Our target is a beta-hydroxyacyl-(acyl-carrier-protein) dehydratase of the FabA/FabZ family from Eubacteriales, an enzyme of bacterial fatty acid synthesis. The site runs along an exposed strand and spreads over neighbouring loops and short helices.

Here is the target sequence: MRYIFIDKIKNIDKASIEGSKFLCLNEDIFKDHFPNYPMLPAALMVEASIQLGRIFIWKESDFRYTLLPVSFEKFKFYNVITPGNILDISLSINNQEKIEYSINNIISLKTTGYYNEKKCFQGVIAFNIMSFEKLHNEKKCREYLDFLISNYQNDKNVI

We start from this three-helix minibinder of 89 residues: SEKERENMKQTIFTLVNLLQLLEFTRNFIERSKNPELIREAQRLAQSIKDEIEKHVSDVPPGYVEEAIKEGRREFEQMRQIFLQIVADD

Predicted structure:
């Protein structure tokens, strides 16, 4: 994974995950899109949502499964995202559907993105559930998830 | 009305972003060497086209053509970064 789009887990439970990405002006993506008006492209908003969904299922399945997007549904984009602040993404199980974690089943997750207290996008991503090892290296992904979980636990323990 | 103009602007903005996503997905399909990933990306591309079609009927044809041009321009500006993302996945 060359581009990491989730820096922090803000909340996680059995039905949802919230994560964030700090958007720094120095990131390469803003040099090219666009030189006079840096903004986050929609493809990377969606990539961030996919990465957050993968984090969710890796933790829930102990790296047995991963997600591959197969459908975008009910997508709307509301506001431009410019660097200098935090992109917050929330993913949740769509319409309280029954979750069956098995290879080739479909799970649908509702994504909502917020930036500067404004909704910037929302939609539903349907994912095919796949074997983790088909797409990822467990060592790298486990190190990344361990980092995210450690920081999340430390935030919860601060007095 | 003011609300109708804002709804039109939001629909056009959504179309531009969906068209960028379609271009990104088509580029992945063209460059991927994994048949399973290609098949899933083709299904994804079709769903994006279906989403686009839902919004197209709500705007005048001239706006649709402009949204297509803008979506392609946005993809081309990000082409190098998109190619790097695809190559590693």

All the structures and effects on binding are computed, and only experiments could confirm them. In each round, a script makes one or more replacements in the binder, and we compare the result with the best design so far, which we call the reference.

We begin with E40S, in the binder's second helix, where glutamate lies against the target's L68 and V70. Predicted affinity is higher, and this becomes the reference. Serine stays beside L68 and hydrogen-bonds to the backbone of the target's P69. A small hydroxyl probably suits this greasy strand better than a charged carboxylate does.

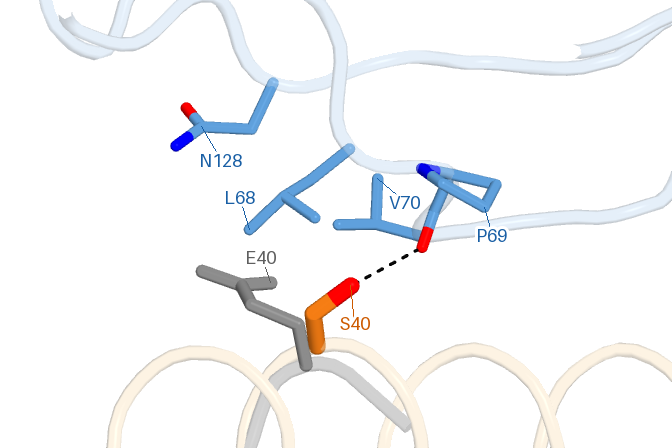
E40S beside the target's L68, P69 and V70, with the old side chain gray, the new one orange and the target blue. Each close-up shows one of several predicted models, with close polar atoms joined by dashes; the discussion ignores those that don't recur across predictions.

Next is M78Y, in the third helix, where methionine touches the target's I29, H33 and P41. The replacement is predicted to boost binding, so we keep it. Tyrosine still meets H33 and P41 and adds a hydrogen bond to the target's M39 backbone. Its flat ring plausibly fits well against the histidine and proline rings.

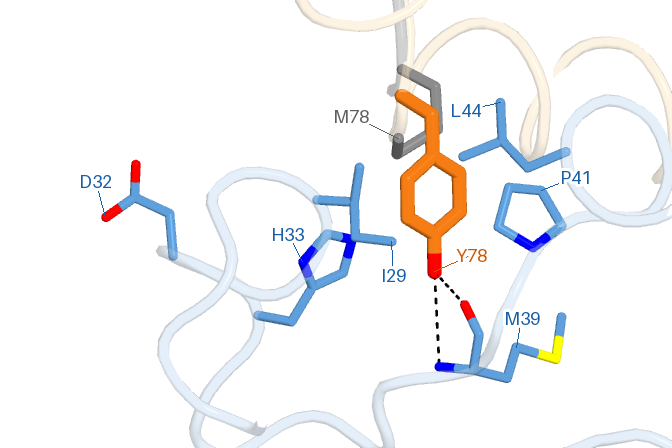
M78Y among the target's I29, H33, M39 and P41.

Now take K49E, Q77A and I81V together. The lysine has no lasting target contact, the glutamine grazes the target's H33, and the isoleucine rests on its D28 and I29. This design scores above the reference and takes its place. On the target, alanine settles against H33 and F34, valine also reaches Y3, and the new glutamate finds no partner. Binder Y78 trades its M39 bond for contact with target L44. Smaller side chains may let the third helix sit closer, though we cannot credit any single replacement.

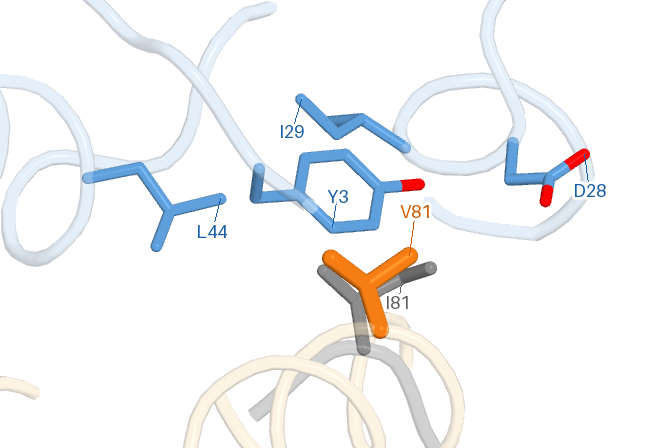
I81V with the target's Y3, D28, I29 and L44.

The next round combines Q20F, L44F and V81Y. Binder Q20 hydrogen-bonds to the target backbone at A42 and A43, binder L44 lies along target P69 through F72, and V81 touches target Y3, D28 and I29. Predicted affinity is much lower. The new F20 meets target P41 but cannot make those bonds, while the other rings keep the old neighbours. Lost hydrogen bonds and crowding could both contribute.

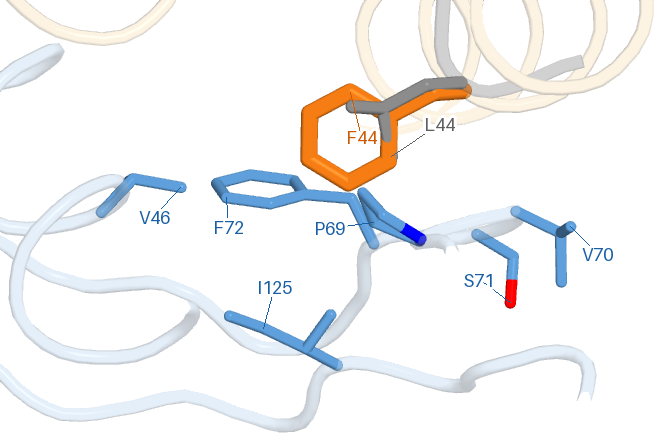
L44F beside the target's V46 and P69 through F72.

With F24Y we change a first-helix ring that leans on the target's A43. The design scores level with the reference, which stays. Tyrosine makes the same contact, and its hydroxyl apparently adds nothing useful.

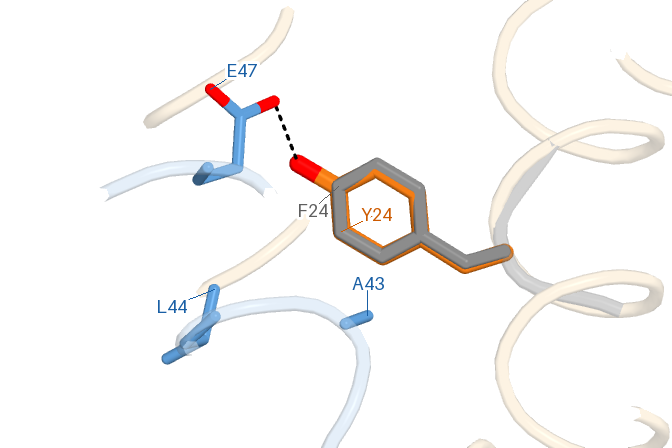
F24Y near the target's A43, L44 and E47.

What about A77L, where alanine sits against the target's H33 and F34? This is predicted to diminish binding. Leucine touches target H33 and N36, and both it and binder R73 are out of contact with F34. The larger side chain probably holds the helix away from that ring.

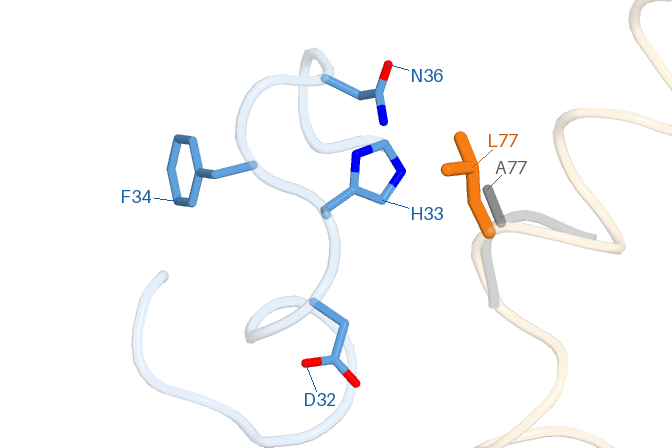
A77L at the target loop bearing D32, H33, F34 and N36.

Then come T14N, E51M and E74Q. Threonine touches the target's K76 and bonds to its F77 backbone. E51 lies against target E73 and bonds to the K74 and F75 backbone, while E74 engages target H33 and F34. Predicted affinity is essentially unchanged, and we keep the reference. Asparagine preserves the F77 bond, methionine exchanges hydrogen bonds for packing along target F72 through F75, and glutamine disengages. Gains and losses may be cancelling.

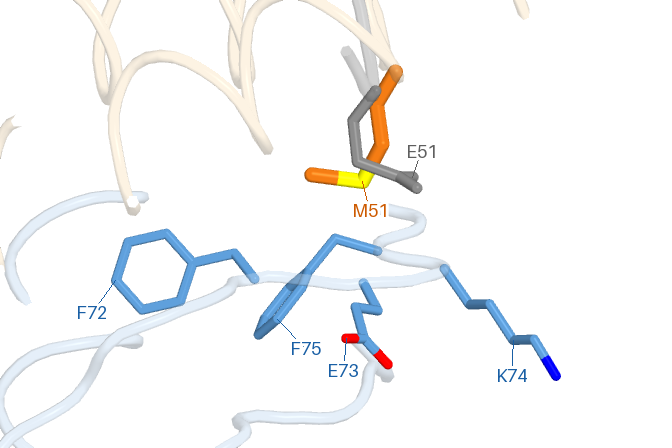
E51M alongside the target's F72, E73, K74 and F75.

I48P replaces a second-helix isoleucine that rests on the target's F72. It scores far below the reference. Proline still touches F72, so the contacts explain little. However, proline lacks the amide hydrogen that a helix needs, and it likely distorts the segment running along the target strand.

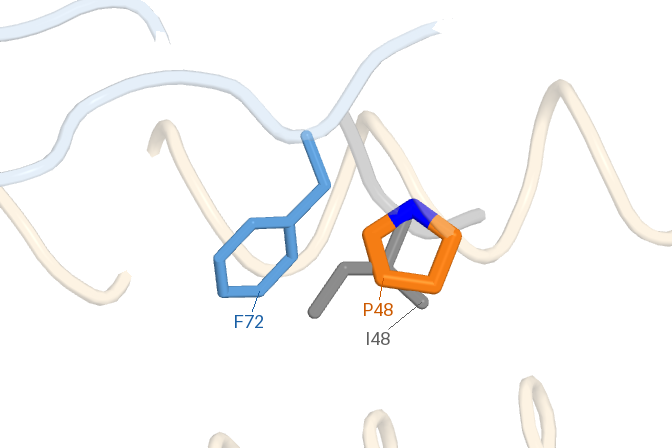
I48P next to the target's F72.

Now we see T14N alone, again replacing the threonine that meets the target's K76 and F77 backbone. Predicted binding holds steady, and the reference stands. Asparagine keeps both interactions, suggesting that either small polar side chain can do this job.

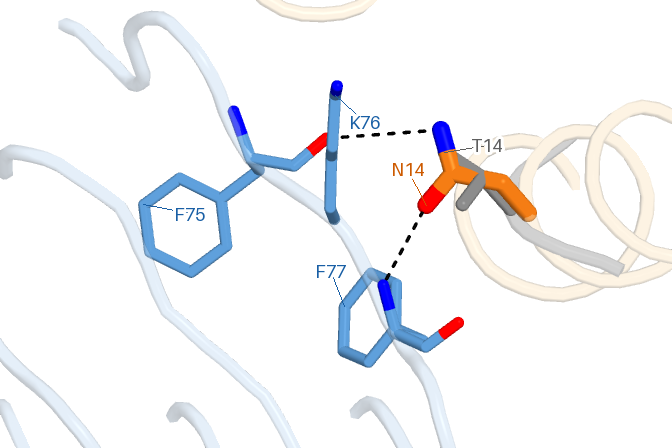
T14N with the target's F75, K76 and F77.

R73L, Q84F and I85F all fall in the third helix. Arginine touches the target's F34, glutamine its Y3, and isoleucine its Y3 and F5. Together they are predicted to diminish binding. Leucine only brushes F34, and the phenylalanines land somewhere quite different: F84 near target A43, V46 and F72, and F85 on target L68 and P69. This suggests that the binder has rearranged, giving up its original hold around Y3.

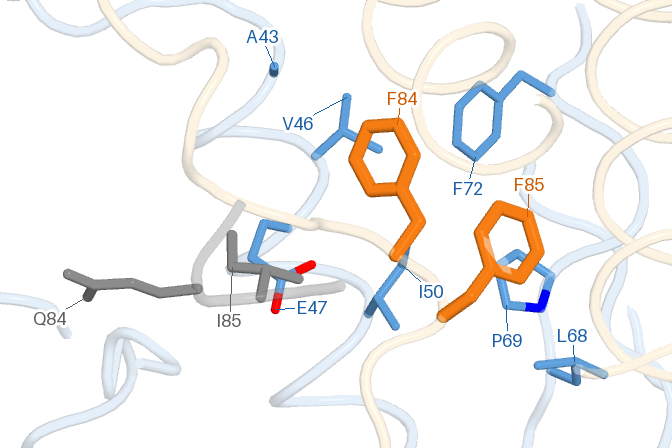
Q84F and I85F, with the old binder laid onto the new pose, near the target's A43, V46, L68, P69 and F72.

L44I swaps the binder leucine lying along the target's P69 through F72 for its isomer. Predicted affinity is lower. Isoleucine keeps P69, V70 and F72 but loses S71, and binder S47 also loses its hydrogen bond to S71. Branching next to the backbone probably fits this strand less well.

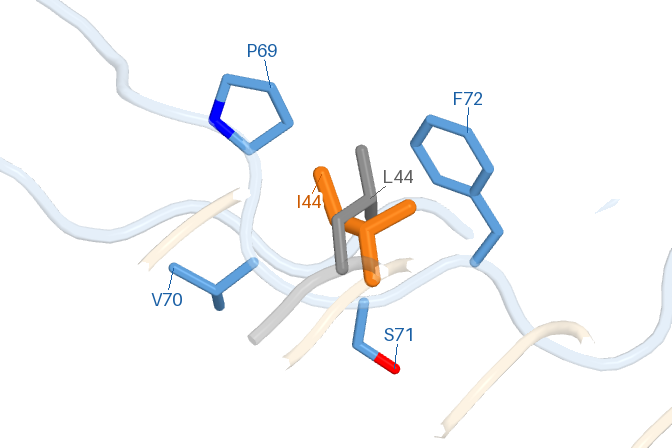
L44I against the target's P69, V70, S71 and F72.

Near the binder's C-terminus, D88N replaces an aspartate that touches the target's R2 and bonds to its backbone. The score hardly moves, so the reference remains. Asparagine makes only glancing contact with R2, which implies that this peripheral interaction contributes little.

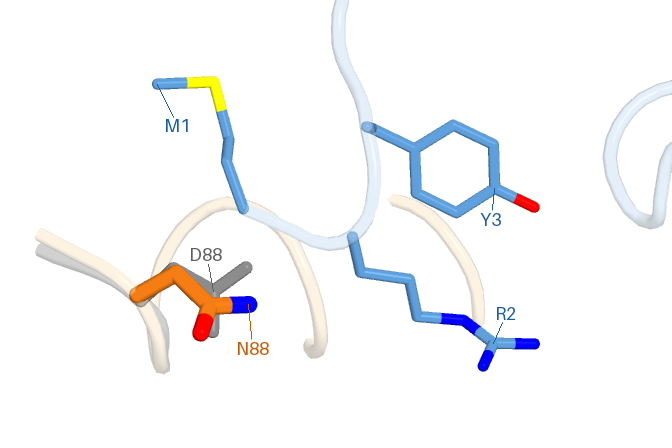
D88N beside the target's M1, R2 and Y3.

Consider Q10I, N34F and S40T. Glutamine bonds to the target's F77 backbone and touches its Y78, the loop asparagine skims target L135, and serine touches target L68 and bonds to the P69 backbone. The combination scores below the reference. Isoleucine keeps only Y78, phenylalanine finds no stable partner, and threonine lies on target L68 and V70 without the P69 bond. The lost backbone bonds are plausible causes, but we cannot separate them.

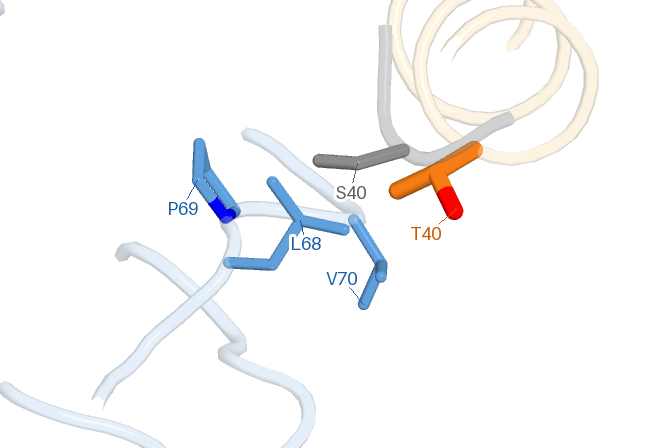
S40T with the target's L68, P69 and V70.

Another round brings N17H, L18S and I48V. The asparagine touches the target's A42 and F77, the leucine its F77, and the isoleucine its F72. Predicted affinity falls sharply. Histidine and valine keep the old partners, but serine scarcely reaches F77, and binder Q20 loses its bonds to the target backbone. Thinner hydrophobic cover and a disturbed first helix may share the blame.

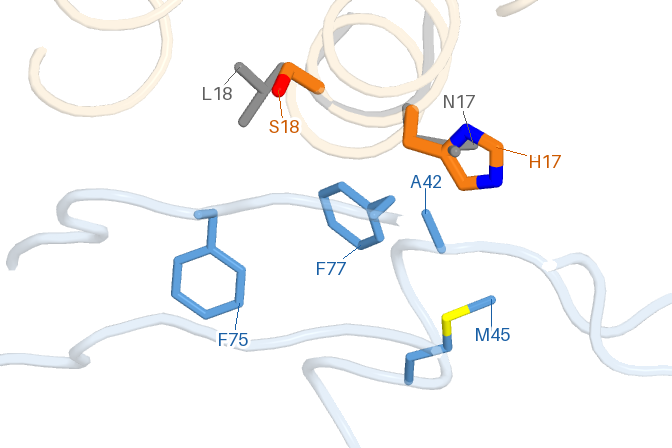
N17H and L18S near the target's A42, M45, F75 and F77.

R43H changes a second-helix arginine that lies against the target's V70. The design scores about the same as the reference, which we retain. Histidine touches V70 too, so arginine's length and charge seem dispensable.

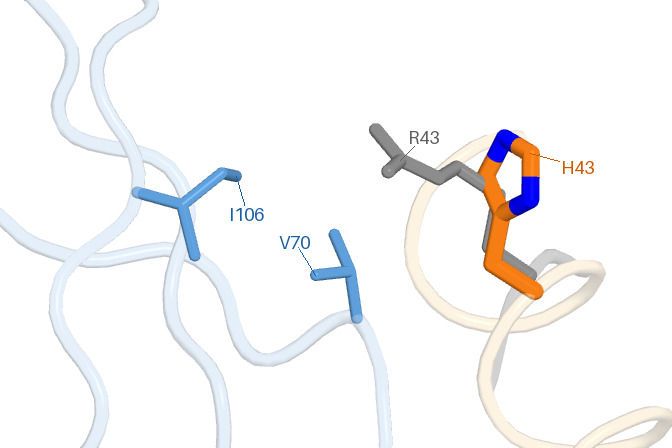
R43H near the target's V70 and I106.

L44S, A77T and V81T put hydroxyls on the binder where leucine meets target P69 through F72, alanine meets H33 and F34, and valine meets Y3, D28 and I29. The set is predicted to diminish binding greatly. Serine bonds to the target's P69 backbone and T81 to its D32, but S44 covers less of the strand, T77 leaves H33, and T81 leaves Y3. The new hydrogen bonds probably cannot repay the nonpolar packing lost across these positions.

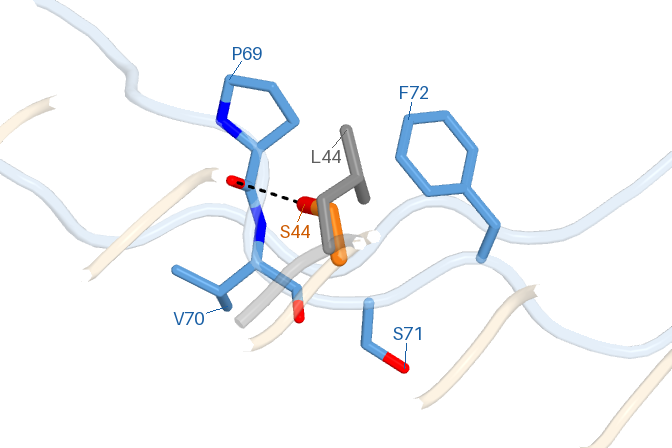
L44S facing the target's P69, V70, S71 and F72.

E74D shortens the binder glutamate that hydrogen-bonds to the target's H33 and touches its F34. Here predicted affinity is lower. Aspartate keeps the H33 bond but misses F34, and may pull the helix out of position to make that bond. Losing F34 is an incomplete explanation, since glutamine also lost it in an earlier combination that scored level.

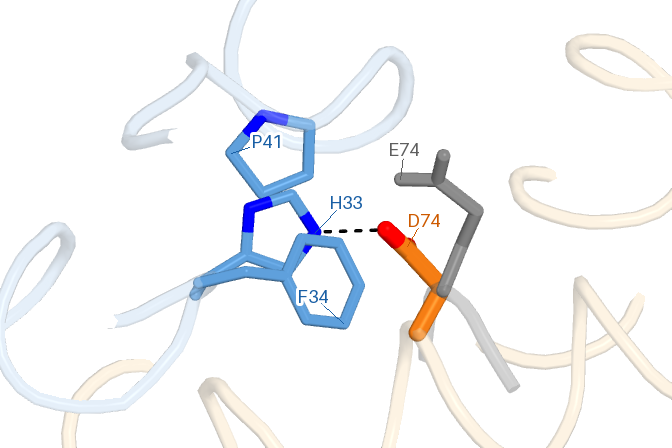
E74D with the target's H33, F34 and P41.

The best design overall is therefore the one from the third round, carrying E40S, K49E, Q77A, M78Y and I81V. It scores far above the start, and its interface is predicted with confidence.

Here is its sequence: SEKERENMKQTIFTLVNLLQLLEFTRNFIERSKNPELIRSAQRLAQSIEDEIEKHVSDVPPGYVEEAIKEGRREFEAYRQVFLQIVADD

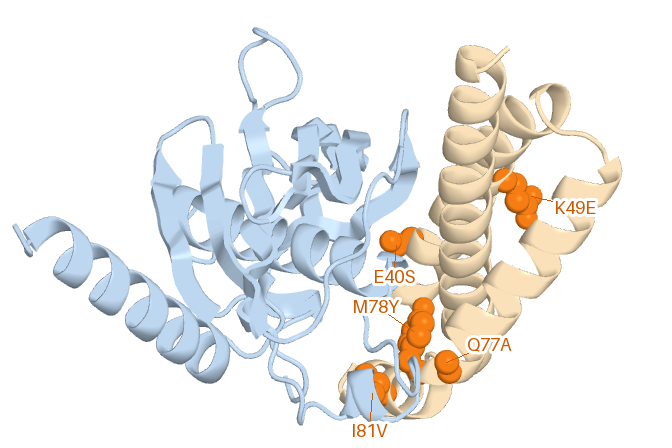
The whole final complex, with the target pale blue, the binder pale orange and side chains that differ from the start as orange spheres.

So what does this target want? Along its L68 to F72 strand, the predictions favor a small hydrogen-bonding serine at binder position 40, leucine at 44, and a helix-compatible hydrophobe such as isoleucine at 48. Around the target's H33, F34 and P41, they favor glutamate over aspartate at binder position 74, a small residue at 77 and tyrosine at 78.

With less certainty, because these positions changed only in groups, they favor a compact hydrophobe at 81, leucine at 18 against target F77, and glutamines at 10 and 20 that bond to the target backbone. Binder positions 14, 24, 43 and 88 tolerate the modest swaps we have seen. The predictions argue against proline within the second helix, extra bulk at 77, clusters of new aromatic rings, and trading nonpolar packing for hydroxyls at several positions at once.